A nanobody against adenosylcobinamide kinase

How does one binder cover a surface that is both greasy and charged? On adenosylcobinamide kinase from Companilactobacillus, our site mixes hydrophobic and aromatic side chains with polar and charged ones, whose lost water has to be paid for. All structures and binding outcomes here come from computation, not experiment.

The target sequence: MEHLIMVTGGSRSGKSEFAENLYSRDQSVCYIATGMVDRSDAEMTDRINKHQQRRSSQWSTEERYQDLAGFLNRSSDQYFLLDDATNMITNLFFDWVNHQIKDTDQSFDQFVEQMTSSQIDEVTSLIIQQWSHLLAVASRREKKLVIVTNEVGLGIVPATKLSRVLRDIYGSANKLIAHRSDQVWFVISGISQKIK

The starting nanobody, numbered sequentially rather than by an antibody scheme: QVQLVESGGGLVQAGGSLRLSCAASGYTSRLLSMGWYRQAPGKERELVAGIDFVLGETYYADSVKGRFTISRDNAKNTVYLQMNSLKPEDTAVYYCAAGELPDDSYNYWGQGTQVTVSS

Structure prediction before any mutation:
Amino acid sequence: MEHLIMVTGGSRSGKSEFAENLYSRDQSVCYIATGMVDRSDAEMTDRINKHQQRRSSQWSTEERYQDLAGFLNRSSDQYFLLDDATNMITNLFFDWVNHQIKDTDQSFDQFVEQMTSSQIDEVTSLIIQQWSHLLAVASRREKKLVIVTNEVGLGIVPATKLSRVLRDIYGSANKLIAHRSDQVWFVISGISQKIK
Amino acid sequence: QVQLVESGGGLVQAGGSLRLSCAASGYTSRLLSMGWYRQAPGKERELVAGIDFVLGETYYADSVKGRFTISRDNAKNTVYLQMNSLKPEDTAVYYCAAGELPDDSYNYWGQGTQVTVSS
Repeated sequence: MEHLIMVTGGSRSGKSEFAENLYSRDQSVCYIATGMVDRSDAEMTDRINKHQQRRSSQWSTEERYQDLAGFLNRSSDQYFLLDDATNMITNLFFDWVNHQIKDTDQSFDQFVEQMTSSQIDEVTSLIIQQWSHLLAVASRREKKLVIVTNEVGLGIVPATKLSRVLRDIYGSANKLIAHRSDQVWFVISGISQKIK
Repeated sequence: QVQLVESGGGLVQAGGSLRLSCAASGYTSRLLSMGWYRQAPGKERELVAGIDFVLGETYYADSVKGRFTISRDNAKNTVYLQMNSLKPEDTAVYYCAAGELPDDSYNYWGQGTQVTVSS
């Protein structure tokens, strides 16, 4: 059985809906939401995120971006949808920066602007290791994991160092996920194509 | 922590143009996306246009594609919505939104600016 499926494409391409439809209605799927849960303007955020309520009532939701390998290893579920890799990476990067500047006088901006190539390599390796561990657990425990990602590479060059660093980490993670996946789907304008 | 202030709304005749501005202030260093929503009376709030600072993507609702353009001032924490060929159905309160993720999961909202398009 194929365990790992990558679904990639641009924002609002229909990739999340396609990824959901890779599961049948009678499967109990654990939906992993990796985005930051908004605490401000929650009413507005809830209205915008109403599309999440279209999922089957048999699905569960786990709001988590840390220790996903441990979570999968402990879970009794067999079917998972991770939505999405980009938000997981973004949150892990912000956590790493905040940890680096903890108990210092540095602002987030100062730290990021002053990051060396060695520091960028360090945080990239830490995030890639978490991905490698997650994918390994999914395979060892024979769990099906569908991973939604964002395609990078054809957009306008980001204006800030923060955005350039993040884009490069997204690209590195996407390459690992695609390499380890049994299938890769590209979704553009609501149309899907299997490219692996 | 982040404050969003819209400007540029008003009354305009059908076929006219308006330019909305949204200035972000406060702790803006982690903003990775901004966008515009609108809400007409009795309707759900809908995404009009968005811009992602990391992936380089822009998005437009089908109803405004070709008429509206979102842009960002690289030197400022400001995004613009150029609205051309306005129609009465574009009448709504327009809200600026911003987020710390490179998608349309916005954390921060402005108070809104009224756009009224008369026939």

Every mutation is in the nanobody, and each variant is built on the running best.

1. We begin with F53H+L55R+Y108I. In CDR2, F53 grazes the target's P158 and S163, and L55 rests on its N150 and Y170; in CDR3, Y108 brushes its D41. If these mutations go ahead, the running best is predicted to remain by far the better binder. The variant finds no reliable placement. Burying a charge at 55 could be costly, but we cannot separate the three changes.

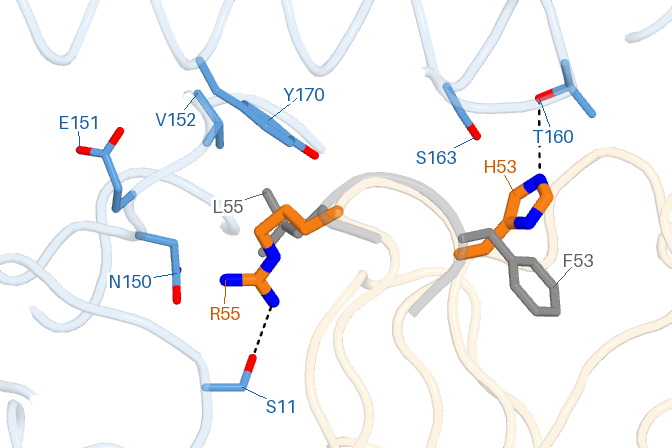
L55R and F53H near the target's N150, S163 and Y170, with old side chains gray, new ones orange and target residues blue. These views use one predicted model apiece and draw its polar contacts as dashes; the text follows the consensus of the predictions, so the two can differ.

2. Next is Y59W, where the CDR2 tyrosine lies against the target's R12. Per the model, binding moves neither up nor down, and we keep tyrosine. Tryptophan also lies against R12, so the larger ring seems to add little.

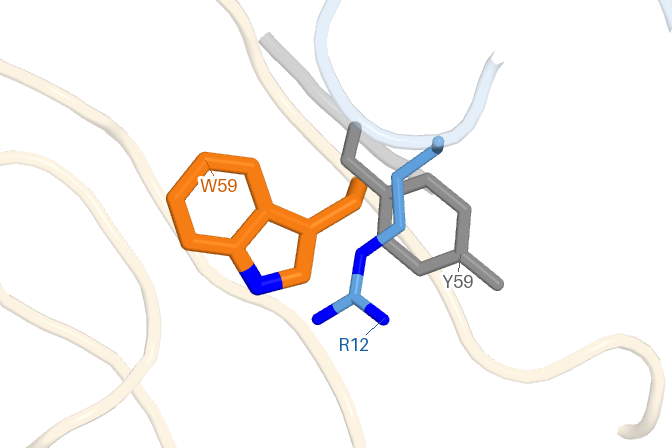
Y59W beside the target's R12.

3. Now take Y27F+G56R+L101G. Y27 in CDR1 skims the target's F108, G56 in CDR2 has no lasting partner, and L101 in CDR3 sits against the target's G35, N87 and T90. What is modeled is a severe impairment of binding, with no dependable complex. Glycine removes the packing side chain at 101 and loosens the loop, a plausible cause, though either companion could contribute.

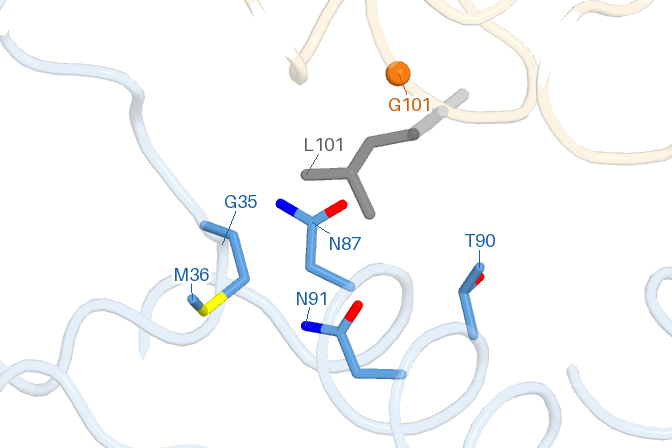
L101G near the target's G35, N87 and T90.

4. L101F alone changes that same leucine, which meets the target's G35, N87 and T90. With this mutation, the running best is expected to be much the better binder. The variant's position is too uncertain for us to read contacts. Perhaps the loop, as it stands, cannot seat a rigid ring there.

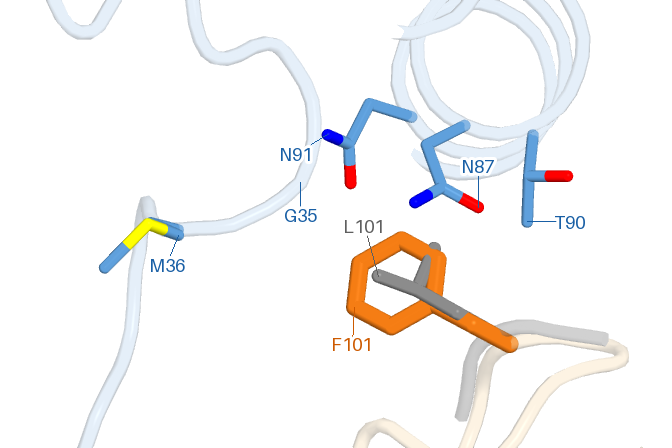
L101F near the target's G35, N87, T90 and N91.

5. S105N changes a CDR3 serine with no consistent target contact. Predicted binding moves upward, and this becomes the running best. N105 lightly touches the target's G35 and N87, while the nanobody's W109 loses a backbone hydrogen bond to the target's D41. The longer amide may reach polar groups that serine cannot, though such faint contacts explain little.

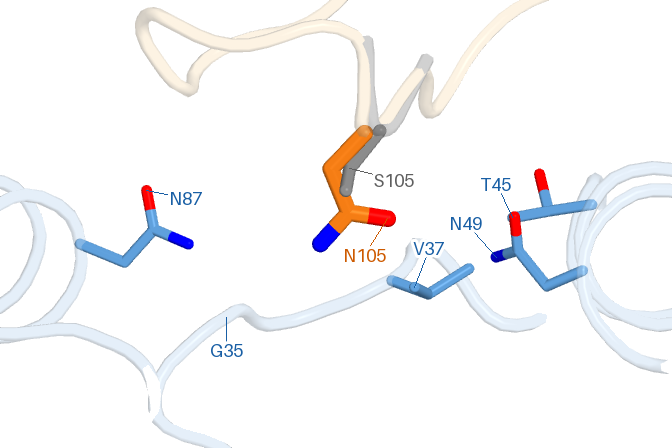
S105N near the target's G35 and N87.

6. With N105 in place, we try L55W, replacing the leucine on the target's N150 and Y170. In the model, it appears to impair binding, so leucine stays. Tryptophan keeps both partners and adds the target's V152, and the nanobody's N74 meets the target's A159. However, the neighboring V54 loses the target's S163 and L166. In this background, the ring may gain its room at a neighbor's expense.

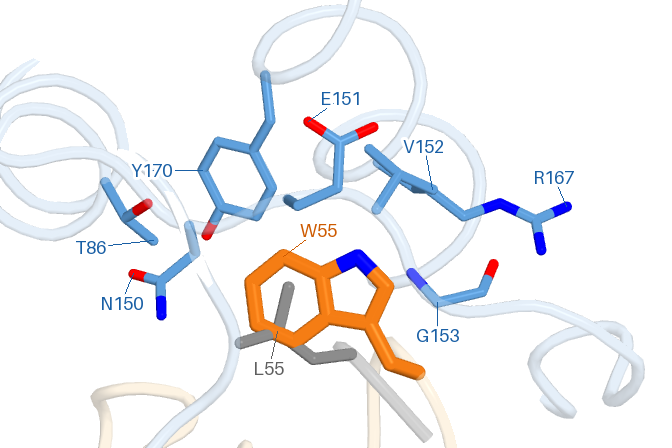
L55W among the target's N150, V152 and Y170.

7. Consider L32I+E100Y+Y108F. L32 in CDR1 nestles against the target's F94, L162 and L166; in CDR3, E100 grazes its T90 and F94, and Y108 its D38. If we make these changes, the running best is predicted to stay ahead. The nanobody's F108 now leans on the target's D38 and S40, N107 also meets D38, and Y100 makes only glancing contacts. I32 retains F94 but loses both leucines. Branching nearer the backbone may fit this hydrophobic patch poorly, although that mutation is not isolated.

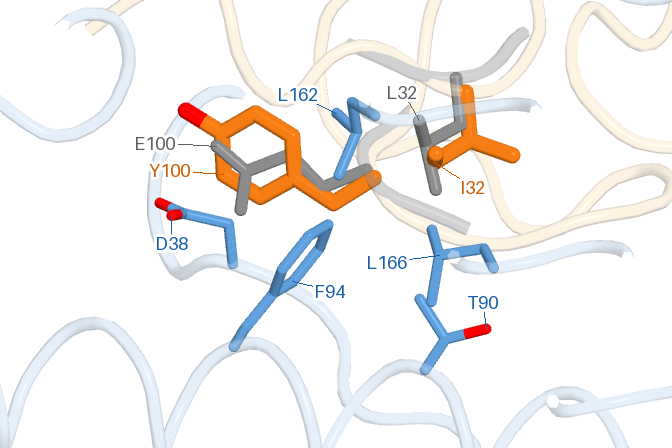
L32I and E100Y near the target's D38, T90, F94, L162 and L166.

8. E57S shortens a CDR2 glutamate that lies along the target's G10 and S11, hydrogen bonding to the side chain and backbone of S11. Computed binding holds about level, and glutamate stays. Serine keeps a hydrogen bond to S11 and gives up the rest, suggesting that the long acidic side chain is dispensable.

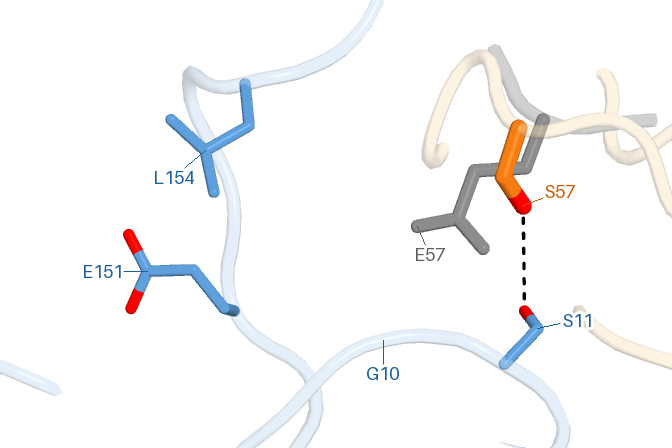
E57S beside the target's G10 and S11.

9. Next comes F53L+L55F+D104E. F53 brushes the target's P158 and S163, L55 rests on its N150 and Y170, and D104 in CDR3 forms a salt bridge with its R12. Modeled together, they appear to weaken binding, and we drop them. L53 makes a backbone hydrogen bond to S163, F55 adds the target's T86 and V152, and E104 keeps the bridge and reaches the target's R47. Elsewhere, the nanobody's S29 gains a hydrogen bond, but its L47 leaves R12 and its V54 leaves the target's L166. Those losses may outweigh the gains; no single mutation can be blamed.

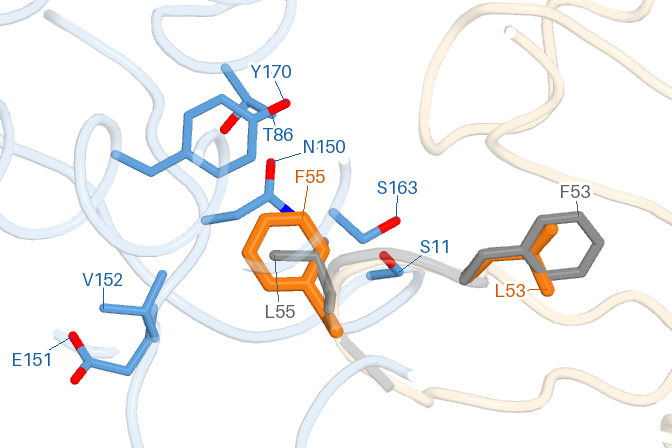
L55F and F53L near the target's T86, N150, V152, S163 and Y170.

10. Now we have Y59P+L101F+D103T. Y59 lies on the target's R12, and L101 on its G35, N87 and T90. D103 in CDR3 has no stable partner, though in the starting design it sat near the target's like-charged D84. If these go ahead, the running best is predicted to be outperformed, so we adopt all three. P59 still meets R12, F101 extends to the target's N91, and T103 grazes its D84, N87 and N150. The nanobody's S29 gains a hydrogen bond to the target's D109 and L55 reaches V152, while E57 loses its bond to the S11 side chain. Removing a negative charge near D84 may help. Phenylalanine, so costly in variant 4, is now accommodated, perhaps because positions 103 and 105 differ, but the credit belongs to the set.

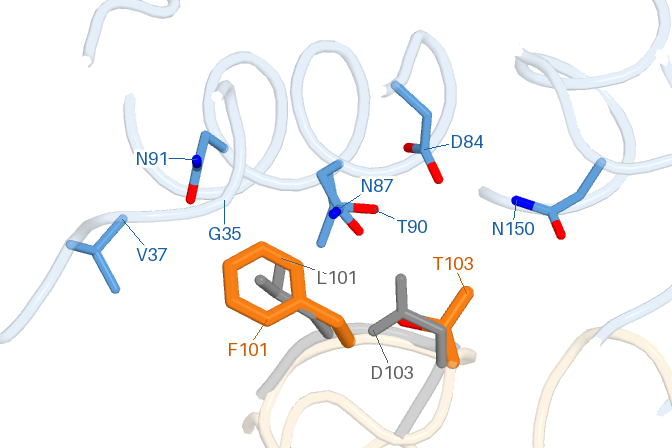
L101F and D103T near the target's G35, D84, N87, T90 and N91.

11. N107I replaces a CDR3 asparagine that skims the target's V37 and D41. Per the model, binding is essentially unchanged, and we keep asparagine. Isoleucine finds no lasting partner, although T103 gains a hydrogen bond to the target's N87. This position seems peripheral.

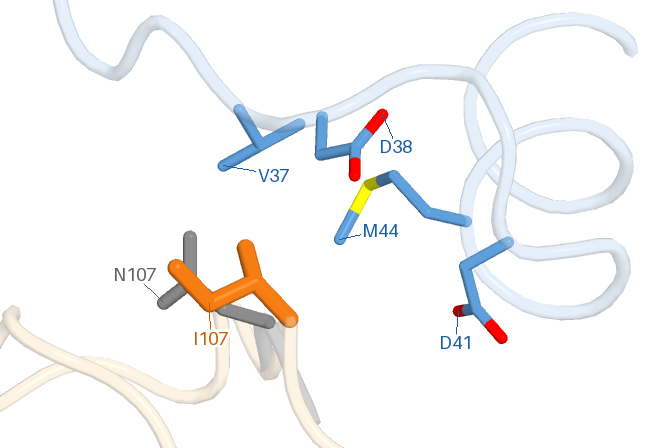
N107I near the target's V37 and D41.

12. Take R30P+P102N+Y108D. R30 in CDR1 lies across the target's F94 and F108, P102 in CDR3 sits against its T86 and Y170, and the nanobody's Y108 has no regular contact. The modeled effect is a drastic loss of binding, with no trustworthy arrangement of the pair. Removing one proline and introducing another could reshape both loops, besides sacrificing their packing.

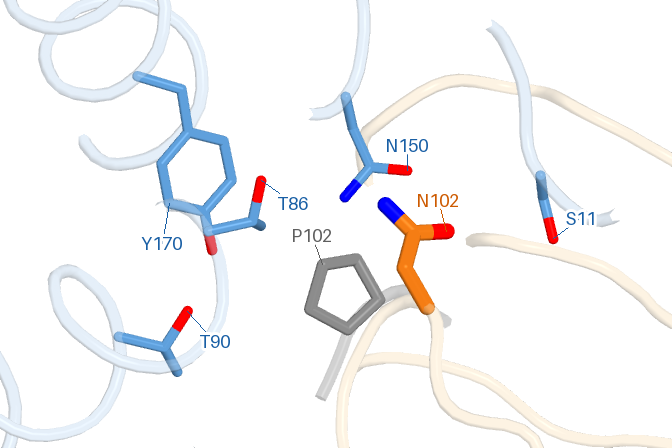
P102N, laid onto the earlier design's pose, near the target's T86 and Y170.

13. R30N alone changes the arginine on the target's F94 and F108. With it, the running best is expected to remain far superior. No convincing complex emerges. Arginine can lay its long chain and flat, charged tip against aromatic rings, and asparagine probably lacks the reach.

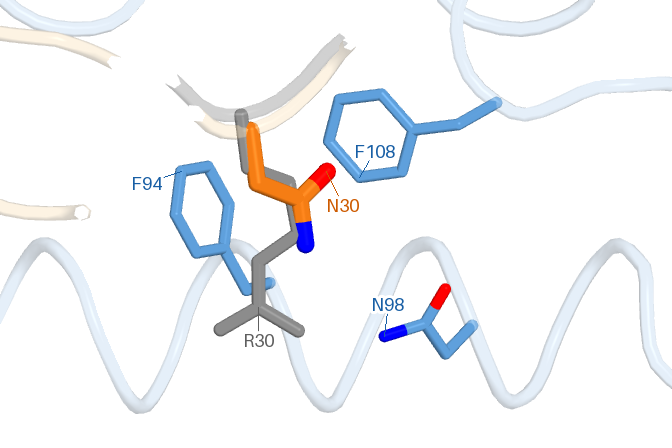
R30N near the target's F94, N98 and F108.

14. R30L offers the same target rings, F94 and F108, a hydrocarbon in place of arginine. Predicted binding moves sharply downward, again without a settled placement. Greasiness alone seems insufficient: like asparagine and proline, leucine lacks arginine's length and positive charge.

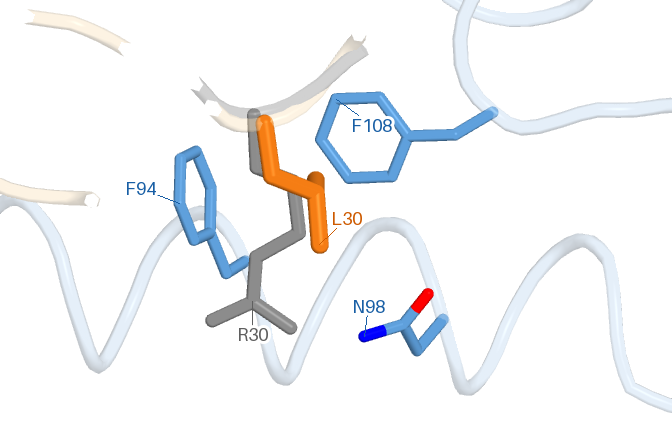
R30L near the target's F94, N98 and F108.

15. We return to L55W, with leucine now touching the target's N150, V152 and Y170. In this model, it appears to enhance binding, and we keep it. Tryptophan holds the same partners. E57 gains the target's V152, and T103 settles against its T86 and hydrogen bonds to its N87, while L32 loses F94. Unlike in variant 6, V54 gives up nothing. The mutations from variant 10 may have left the interface better arranged for a large ring.

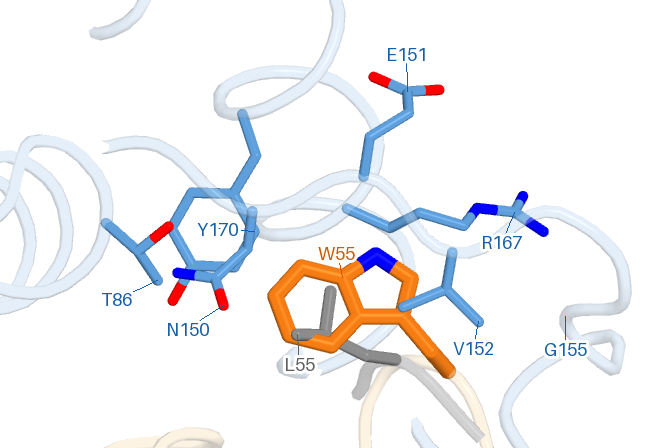
L55W among the target's T86, N150, V152 and Y170.

The overall best carries L55W+Y59P+L101F+D103T+S105N. It has a confidently modeled interface and is predicted to bind far better than the starting nanobody.

Its sequence: QVQLVESGGGLVQAGGSLRLSCAASGYTSRLLSMGWYRQAPGKERELVAGIDFVWGETPYADSVKGRFTISRDNAKNTVYLQMNSLKPEDTAVYYCAAGEFPTDNYNYWGQGTQVTVSS

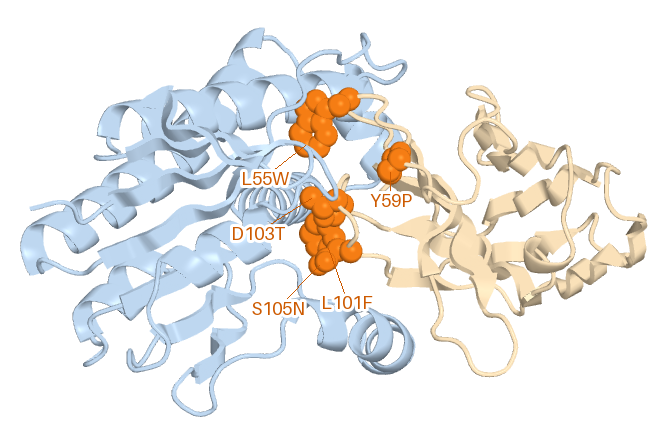
The final complex, with the target pale blue, the nanobody pale orange and side chains that differ from the start as orange spheres.

So what does this target want? The predictions most clearly favor arginine at nanobody position 30, against the target's F94 and F108. They favor hydrophobic cover nearby: L32 on the target's L162 and L166, and V54, W55 and P102 around its Y170. In CDR3, the favored combination puts F101 against the target's T90 and N91, neutral T103 on its N87, and N105 on its G35 backbone, while D104 pairs with its R12. The framework's Y37, R45 and W109 cover the target's M44 and I48, though we never vary them. Positions 57, 59 and 107 look more forgiving.

The predictions argue against shortening R30 and, less directly, against isoleucine at 32, arginine at 55, glycine at 101 or an acid near the target's D84. Above all, they favor large rings at 55 and 101 only in a suitable background, so a mutation rejected once can deserve another look after its neighbors change.